# Nanobody variants against a plasmid stabilization system protein

The target was a plasmid stabilization system protein from Actinomycetota.

Target sequence: MSDAYKIAFTAPARRALRRLPEKVATAAVEFLYGSLAANPHRVGKPLQLQLAGPYSARRGDYRIIYRIDTDNHRVEIVAIEHRADAYRPRG

Starting nanobody (VHH), numbered sequentially along the chain: EVQLVESGGGLVQPGRSLTLSCAASGFTGAALVKGWYRQAPGKQRELVAAISKNSTLYADSVKGRFTISRDNAKNSIYLQMNSLRPEDTALYYCAATQYEGPYLDAYWGQGTQVTVSS

Predicted complex (target, then binder):
């Protein structure tokens, strides 16, 4: 029986996923419903030492910024950042 | 309702080949990413191969030996496993994802056993 977290996207994160090269997007999706959904507290680190702040999981050329909602067993993907997108405007 | 059914597992000798099949039904749209995972006793489930519209990914341990493919007309994906090794022994799962509103839903099959032994 899987106790995996439900994965949700903010609108900006969904757009960021669509802008990724397809191979990177495929890897990101596999990471989200696999390792991240299974154990979001362990696959990433808090961005700051704030309680209930966002987490970051680094996966080679990209990273996932997310918030964990333990009360609702849900992870909200806030941003997806990729090295190749460093020179592109957001939005 | 989404259903994924694996088949094609079995007991084979090292160096031999197997083809796994996964039949999918019940998706309301195109699945975003489909893949094969495996889990050996005492180990975490790991990605073996994934396929999207125009891309494939492979775990380093299987690259060059395994090939993922699909037949959209049959709503099926396949895993051709060549040059099998004892460390490929595992329960192999088919998985697929699709969006529902803001959510990314994942669906898993029950698994098919592959055992590579002399």
């Amino acid at each position: 029986m899987s106790d995996a977290y439900k994965i949700a996207f903010t609108a900006p994160a969904r757009r960021a996923l669509r802008r990724l090269p397809e191979k990177v997007a495929t890897a990101a999706v596999e990471f989200l419903y696999g390792s991240l959904a299974a154990n979001p507290h362990r696959v990433g680190k808090p961005l700051q030492l704030q309680l209930a702040g966002p987490y970051s999981a680094r996966r080679g050329d990209y990273r996932i910024i997310y918030r964990i909602d333990t009360d609702n067993h849900r992870v909200e993907i806030v941003a997806i950042e990729h090295r190749a997108d460093a020179y592109r405007p957001r939005g | 309702e989404v259903q994924l059914v694996e088949s094609g597992g079995g007991l084979v000798q090292p160096g031999r080949s197997l083809t796994l099949s996964c039949a999918a039904s019940g998706f309301t749209g195109a699945a975003l990413v489909k893949g094969w995972y495996r889990q050996a006793p005492g180990k975490q489930r790991e990605l073996v191969a994934a396929i999207s519209k125009n891309s494939t990914l492979y775990a380093d341990s299987v690259k060059g030996r395994f090939t993922i493919s699909r037949d959209n007309a049959k709503n099926s994906i396949y895993l051709q496993m060549n040059s099998l090794r004892p460390e490929d022994t595992a329960l192999y799962y088919c998985a697929a994802t699709q969006y529902e509103g803001p959510y990314l839903d994942a669906y898993w099959g029950q698994g098919t056993q592959v055992t590579v032994s002399s």

All structures and all effects on binding described here were computed, not measured.

## N54→S

N54→S, in CDR2 of the binder, was expected to reduce affinity relative to the starting design, which remained the parent (the best design so far). N54 had rested against target E22 and hydrogen-bonded to it through the backbone. The serine mutant could not be placed reliably on the target, so its contacts offered no explanation.

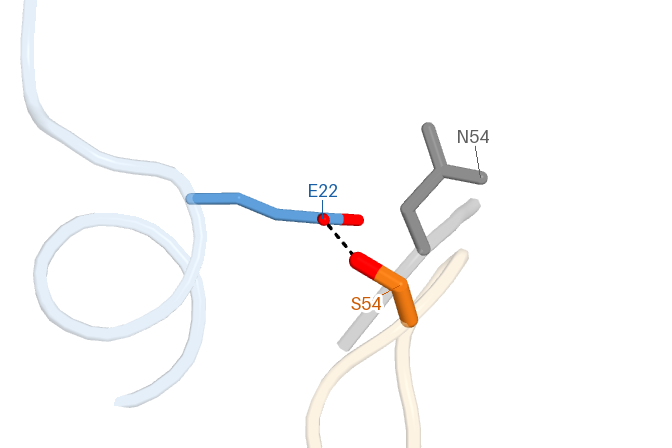
N54→S beside target E22, with the old side chain in gray, the new one in orange and target residues in blue. Each close-up shows one of several predicted models, with close polar atoms joined by dashes; the text goes by what most predictions agree on, which may be fewer bonds.

## N54→S + Y99→F

Together, N54→S + Y99→F were expected to enhance affinity greatly, and this mutant became the parent. In CDR3, F99 kept the tyrosine's contacts with target F9 and R14 and also reached L17. In CDR2, S54 hydrogen-bonded to target E22 through both backbone and side chain. Binder S52 and the K53 backbone gained bonds to E22, while the S55 backbone lost its own and binder Y37 stopped packing against target E30.

Only Y99→F separated this mutant from the previous one, so it accounted for the difference between them. Removing the hydroxyl probably suited the nonpolar patch at target F9 and L17.

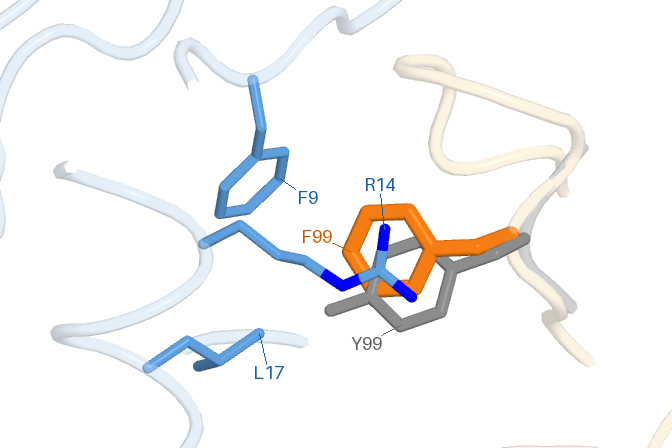
Y99→F with target F9, R14 and L17.

## Y103→G

Y103→G was predicted to be severely damaging. The CDR3 tyrosine had lain against target K6 and A8, on a strand, whereas glycine only grazed I7 and A8. The binder shifted, and its Y37 lost a hydrogen bond to target Y33. Losing the ring and loosening the backbone may both have unsettled the loop.

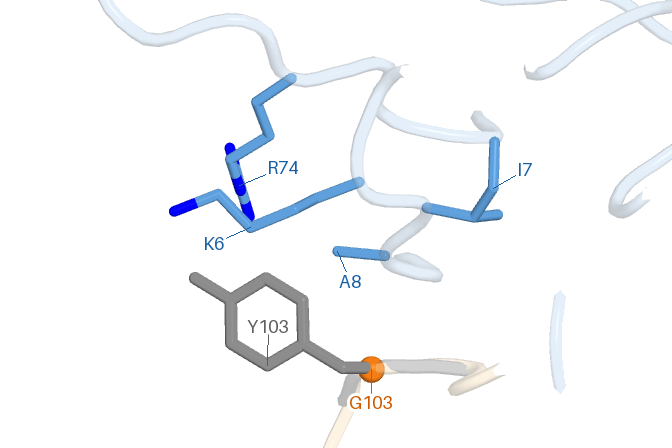
Y103→G with target K6, I7, A8 and R74.

## L57→W + Y103→Q

The pair L57→W + Y103→Q was expected to reduce affinity sharply. In the parent, L57 of CDR2 touched T26 and A27 on a target helix, and Y103 covered target K6 and A8. No dependable model of the new complex emerged. Tryptophan may have been too bulky, or glutamine a poor substitute for a flat ring.

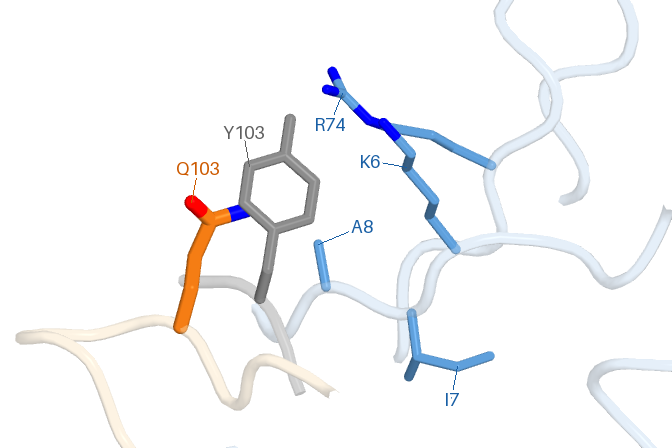
Y103→Q near target K6, I7, A8 and R74.

## F99→Q

F99→Q was predicted to be highly damaging. The phenylalanine had nestled among target F9, R14 and L17, and with glutamine the binder's placement became uncertain. A flexible polar amide would plausibly cover this largely nonpolar surface less well than an aromatic ring.

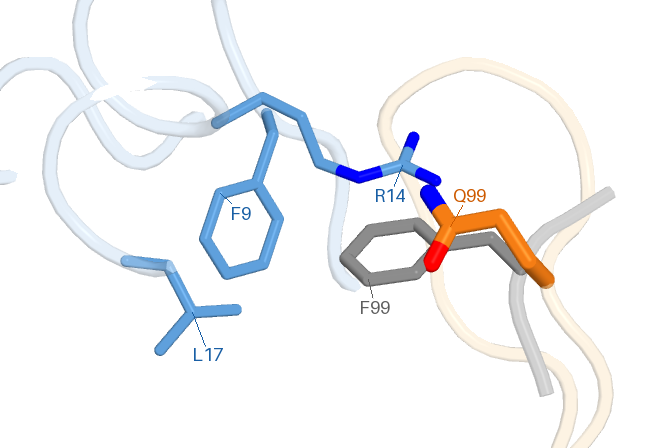
F99→Q laid onto the parent's pose, with target F9, R14 and L17.

## L104→V

A large reduction in affinity was expected from L104→V. In CDR3, L104 paired its backbone with that of target I7 and set its side chain among target I7, F9, V29 and L32, bridging strand and helix. The mutant gave no trustworthy pose. Valine is also hydrophobic, but it is shorter and branches closer to the backbone, so it probably could not fill the same space.

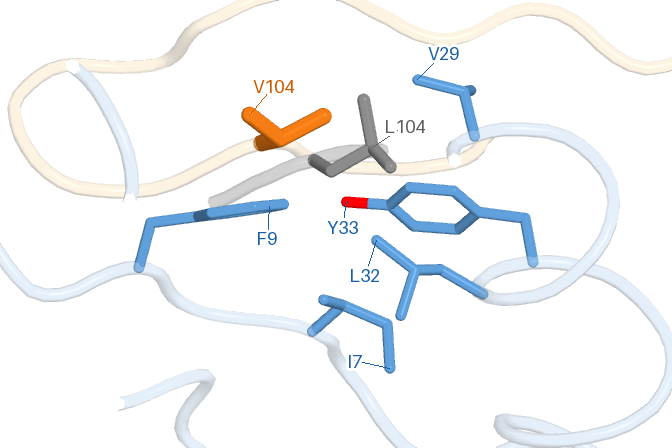
L104→V among target I7, F9, V29, L32 and Y33.

## Y103→F + D105→P

Y103→F + D105→P was predicted to be very damaging. Binder Y103 had contacted target K6 and A8, while D105 formed a salt bridge with K6. The new contacts could not be established. Proline removed the charge and may have distorted the backbone beside binder L104, although the missing tyrosine hydroxyl could also have mattered.

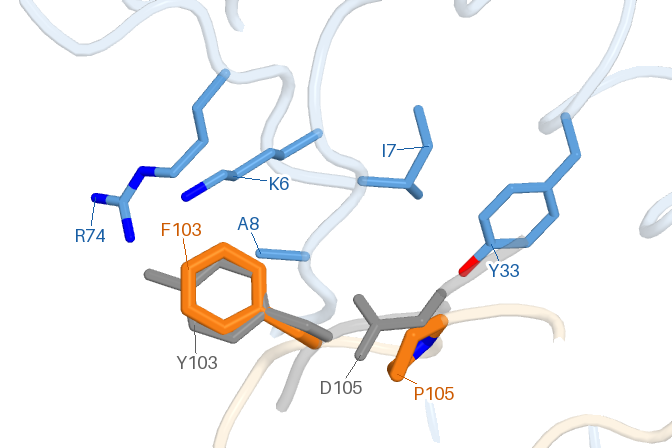
Y103→F + D105→P with target K6, I7, A8, Y33 and R74.

## S55→R + A95→L

With S55→R + A95→L, affinity was expected to be much reduced. S55 in CDR2 had touched target E22 and K23 and hydrogen-bonded to the K23 backbone, while A95 in CDR3 just brushed target Y33. The mutant had no clear binding arrangement. Arginine might have been repelled by K23, or leucine might have crowded the base of CDR3.

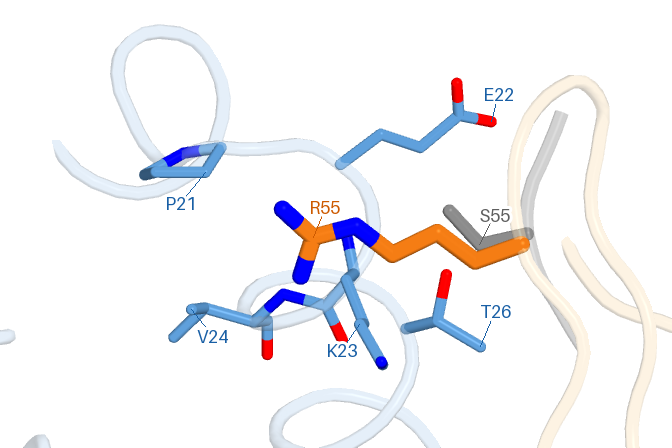
S55→R overlaid on the parent's pose, near target P21, E22, K23, V24 and T26.

## F99→E + A106→I

The CDR3 edits F99→E + A106→I were predicted to be strongly damaging. F99 had met target F9, R14 and L17, and A106 had sat against target Y33. Modelling left the mutant's position unresolved. Glutamate would bring a charge to a mostly nonpolar patch, a cost that nearby R14 might not repay, and isoleucine would need more room than alanine. The two effects could not be separated.

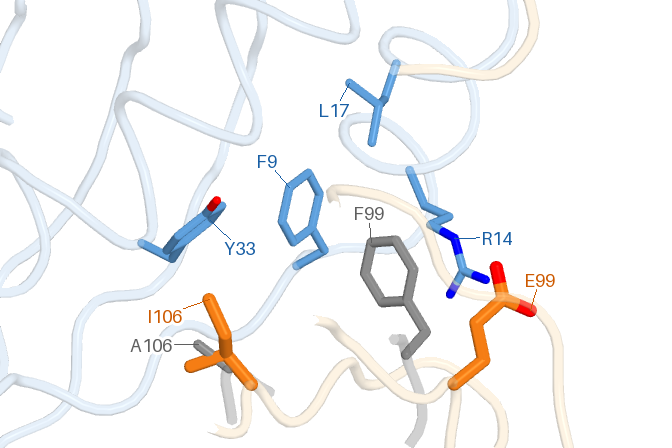
F99→E + A106→I laid onto the parent's pose, with target F9, R14, L17 and Y33.

## S52→Q + L104→I

S52→Q + L104→I was expected to reduce affinity substantially. The small S52 of CDR2 had hydrogen-bonded to target E22 and T26, and L104 had filled the space between the target's strand and helix. No reliable complex was obtained. Glutamine may have been too long to keep the serine's bonds, while isoleucine offered the volume of leucine in a different shape.

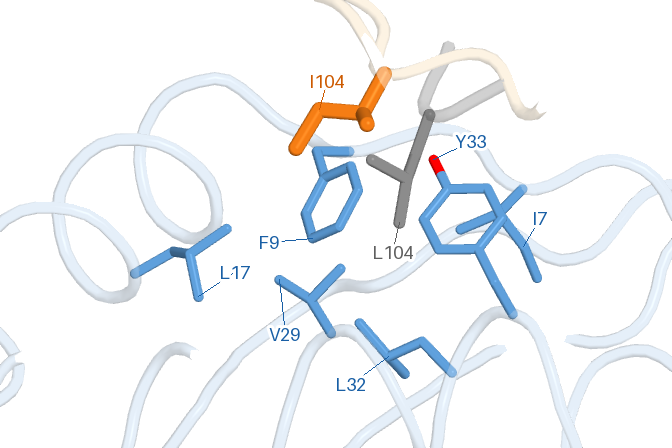
L104→I among target I7, F9, L17, V29, L32 and Y33.

## V33→N + L104→D

Combining V33→N + L104→D was predicted to be severely damaging. Binder V33, in CDR1, had leaned on target T26 and V29, and binder L104 on target I7, F9, V29 and L32. Both edits put polar groups in place of hydrocarbon, and the mutant could not be positioned with confidence. Burying a charged aspartate among nonpolar residues is generally costly, but this mutant alone could not apportion the loss.

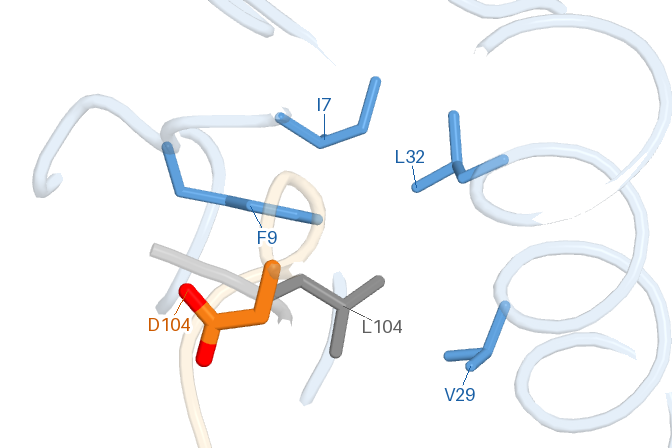
L104→D superimposed on the parent's pose, with target I7, F9, V29 and L32.

## T97→F

T97→F, in CDR3, was expected to reduce affinity greatly. Phenylalanine contacted target V29 and Y33 just as threonine had, but the surrounding contacts changed. Binder Y37 lost its hydrogen bond and packing with target Y33, and binder L104 no longer packed against target I7.

In exchange, Y37 touched target E30, binder Y103 reached target R74, and the L104 backbone bonded to target Y33. The large ring seemed to have disturbed a close fit that these new contacts did not replace.

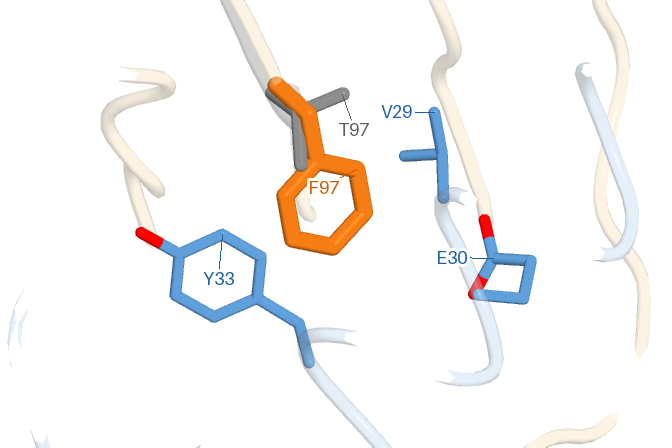
T97→F with target V29, E30 and Y33.

## L32→H + G101→R

The binder edits L32→H + G101→R were predicted to be highly damaging. L32 in CDR1 had made only glancing contact with target L17 and V29, and the backbone of G101 in CDR3 had hydrogen-bonded to target R14. Without a credible pose, the cause stayed open. Histidine added polarity near a nonpolar surface, while arginine placed a positive charge near R14 and removed glycine's backbone freedom.

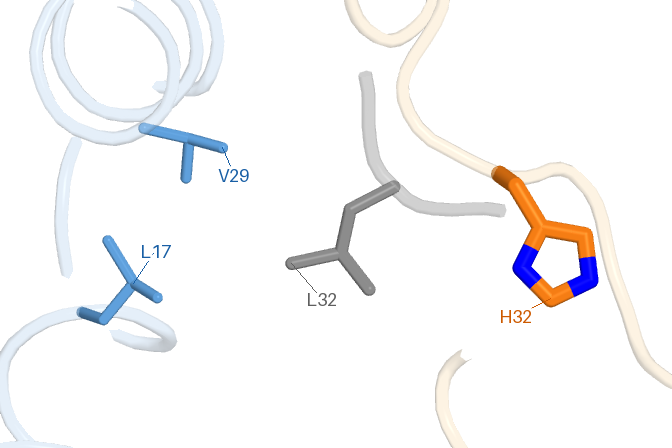
Binder L32→H laid onto the parent's pose, near target L17 and V29.

## L104→R

A steep reduction in affinity was expected for L104→R. Leucine had been surrounded by target I7, F9, V29 and L32, and the arginine mutant found no well-defined position. Its long, charged side chain probably suited neither the size nor the chemistry of this site. Taken with the valine result, this suggested a need for both hydrophobicity and the proper shape.

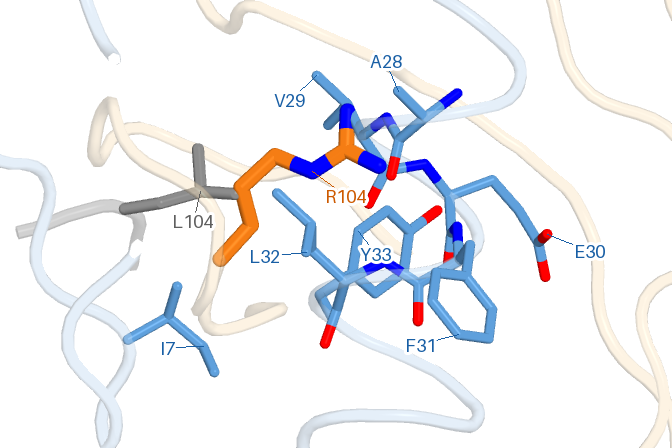
L104→R overlaid on the parent's pose, with target I7 and A28 through Y33.

## S55→W + F99→V

S55→W + F99→V was predicted to be very damaging. Binder S55 had lain beside the charged target residues E22 and K23, and F99 against target F9, R14 and L17. The mutant's interface was too uncertain to read. Valine may have lacked the reach of the ring, and tryptophan may have fitted poorly at the polar CDR2 site.

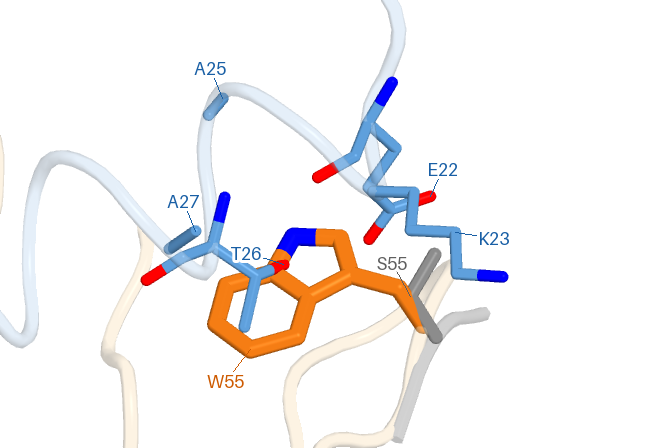
S55→W laid onto the parent's pose, with target E22, K23, A25, T26 and A27.

## S54→Q + F99→Y

The mutant S54→Q + F99→Y was expected to reduce affinity markedly. It replaced the serine that bonded to target E22 and restored the hydroxyl on the ring facing target F9, R14 and L17. No convincing pose resulted. The outcome agreed with the earlier preference for phenylalanine at binder position 99, though the longer glutamine could have contributed.

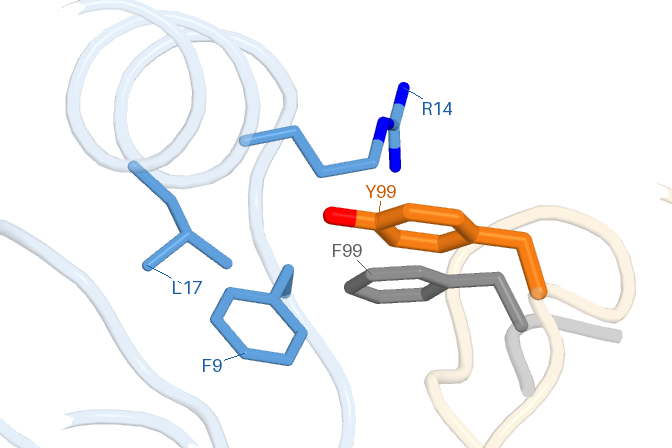
F99→Y with target F9, R14 and L17.

## V33→N

V33→N was predicted to be advantageous, and this mutant became the parent. Asparagine kept the valine's contacts with target T26 and V29, added packing against E30, and hydrogen-bonded to both E30 and the T26 backbone. Elsewhere, binder A95 settled against target Y33, while binder Y37 lost its hydrogen bond to that tyrosine.

The amide apparently satisfied polar groups on the helix that valine could not. The result also pointed to L104→D as the source of the predicted damage in V33→N + L104→D.

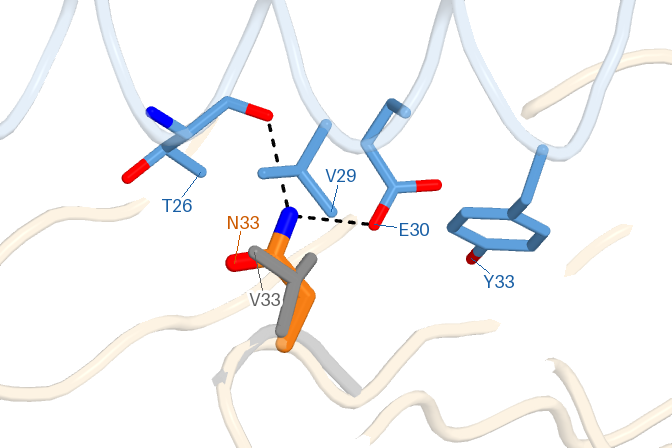
Binder V33→N with target T26, V29, E30 and Y33.

## N33→T + Y103→N

Against the new parent, N33→T + Y103→N was expected to reduce affinity. Binder T33 still touched target T26 and V29 and hydrogen-bonded to E30, but it lost the bond to the T26 backbone and the packing against E30. N103 only skimmed target I7 and A8, where tyrosine had covered K6 and A8. Binder L32 gained contact with target V29, seemingly too little to offset losses at one or both edited sites.

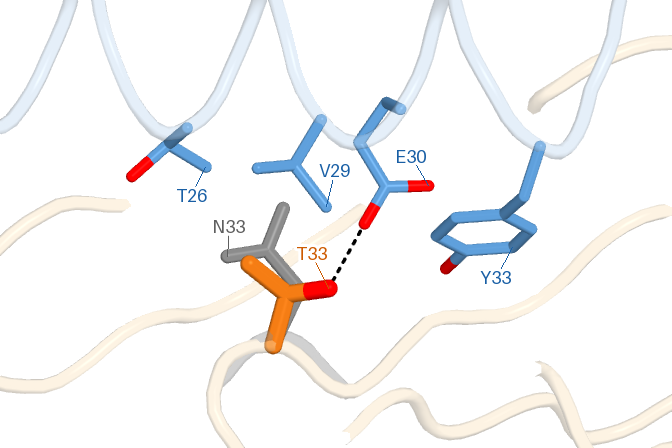
Binder N33→T with target T26, V29, E30 and Y33.

## S55→Q

S55→Q was predicted to be tolerated, with essentially no change, and the parent was kept. Glutamine lay against target E22 and K23 as serine had. This CDR2 position apparently had room for a longer neutral, polar side chain but gained nothing from it.

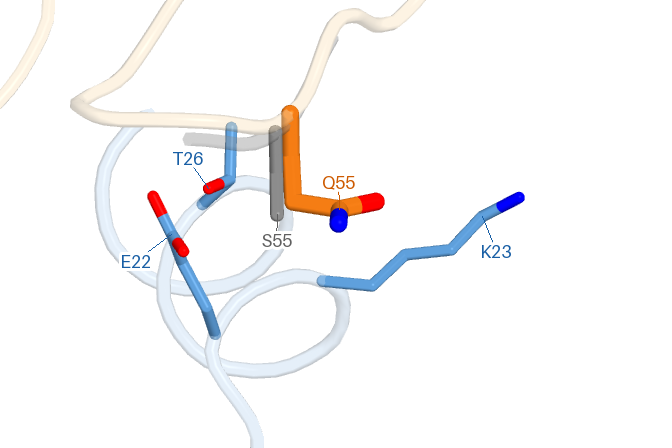
S55→Q beside target E22, K23 and T26.

## V33→N + N54→S + Y99→F

The best design overall carried V33→N + N54→S + Y99→F. Together these edits were expected to enhance affinity greatly over the start, and the interface was modelled with confidence.

Final sequence: EVQLVESGGGLVQPGRSLTLSCAASGFTGAALNKGWYRQAPGKQRELVAAISKSSTLYADSVKGRFTISRDNAKNSIYLQMNSLRPEDTALYYCAATQFEGPYLDAYWGQGTQVTVSS

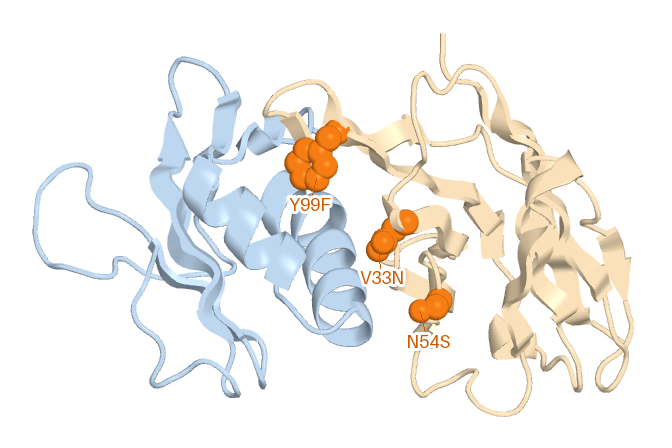
The whole final complex, with the target in pale blue, the binder in pale orange and side chains that differ from the start as orange spheres.

## What the predictions favored

In CDR3, the predictions favored closely fitting hydrophobic and aromatic side chains: F99 against target F9, R14 and L17, Y103 over target K6 and A8, and L104 among target I7, F9, V29 and L32. Backbone hydrogen bonds from binder P102 and L104 tied this loop to the target strand.

Along the target helix, they favored compact hydrogen-bonding residues, chiefly binder N33 facing target T26 and E30. Binder S52 and S54 engaged target E22, although their individual benefit was not established. Binder Y37, A95, T97, A106 and W108 surrounded target Y33.

The models argued against a polar group at binder position 99, removal of the ring at 103, a shorter or charged side chain at 104, and a bulky ring at 97. Edits that fared poorly only in pairs remained suspects, without individual evidence against them.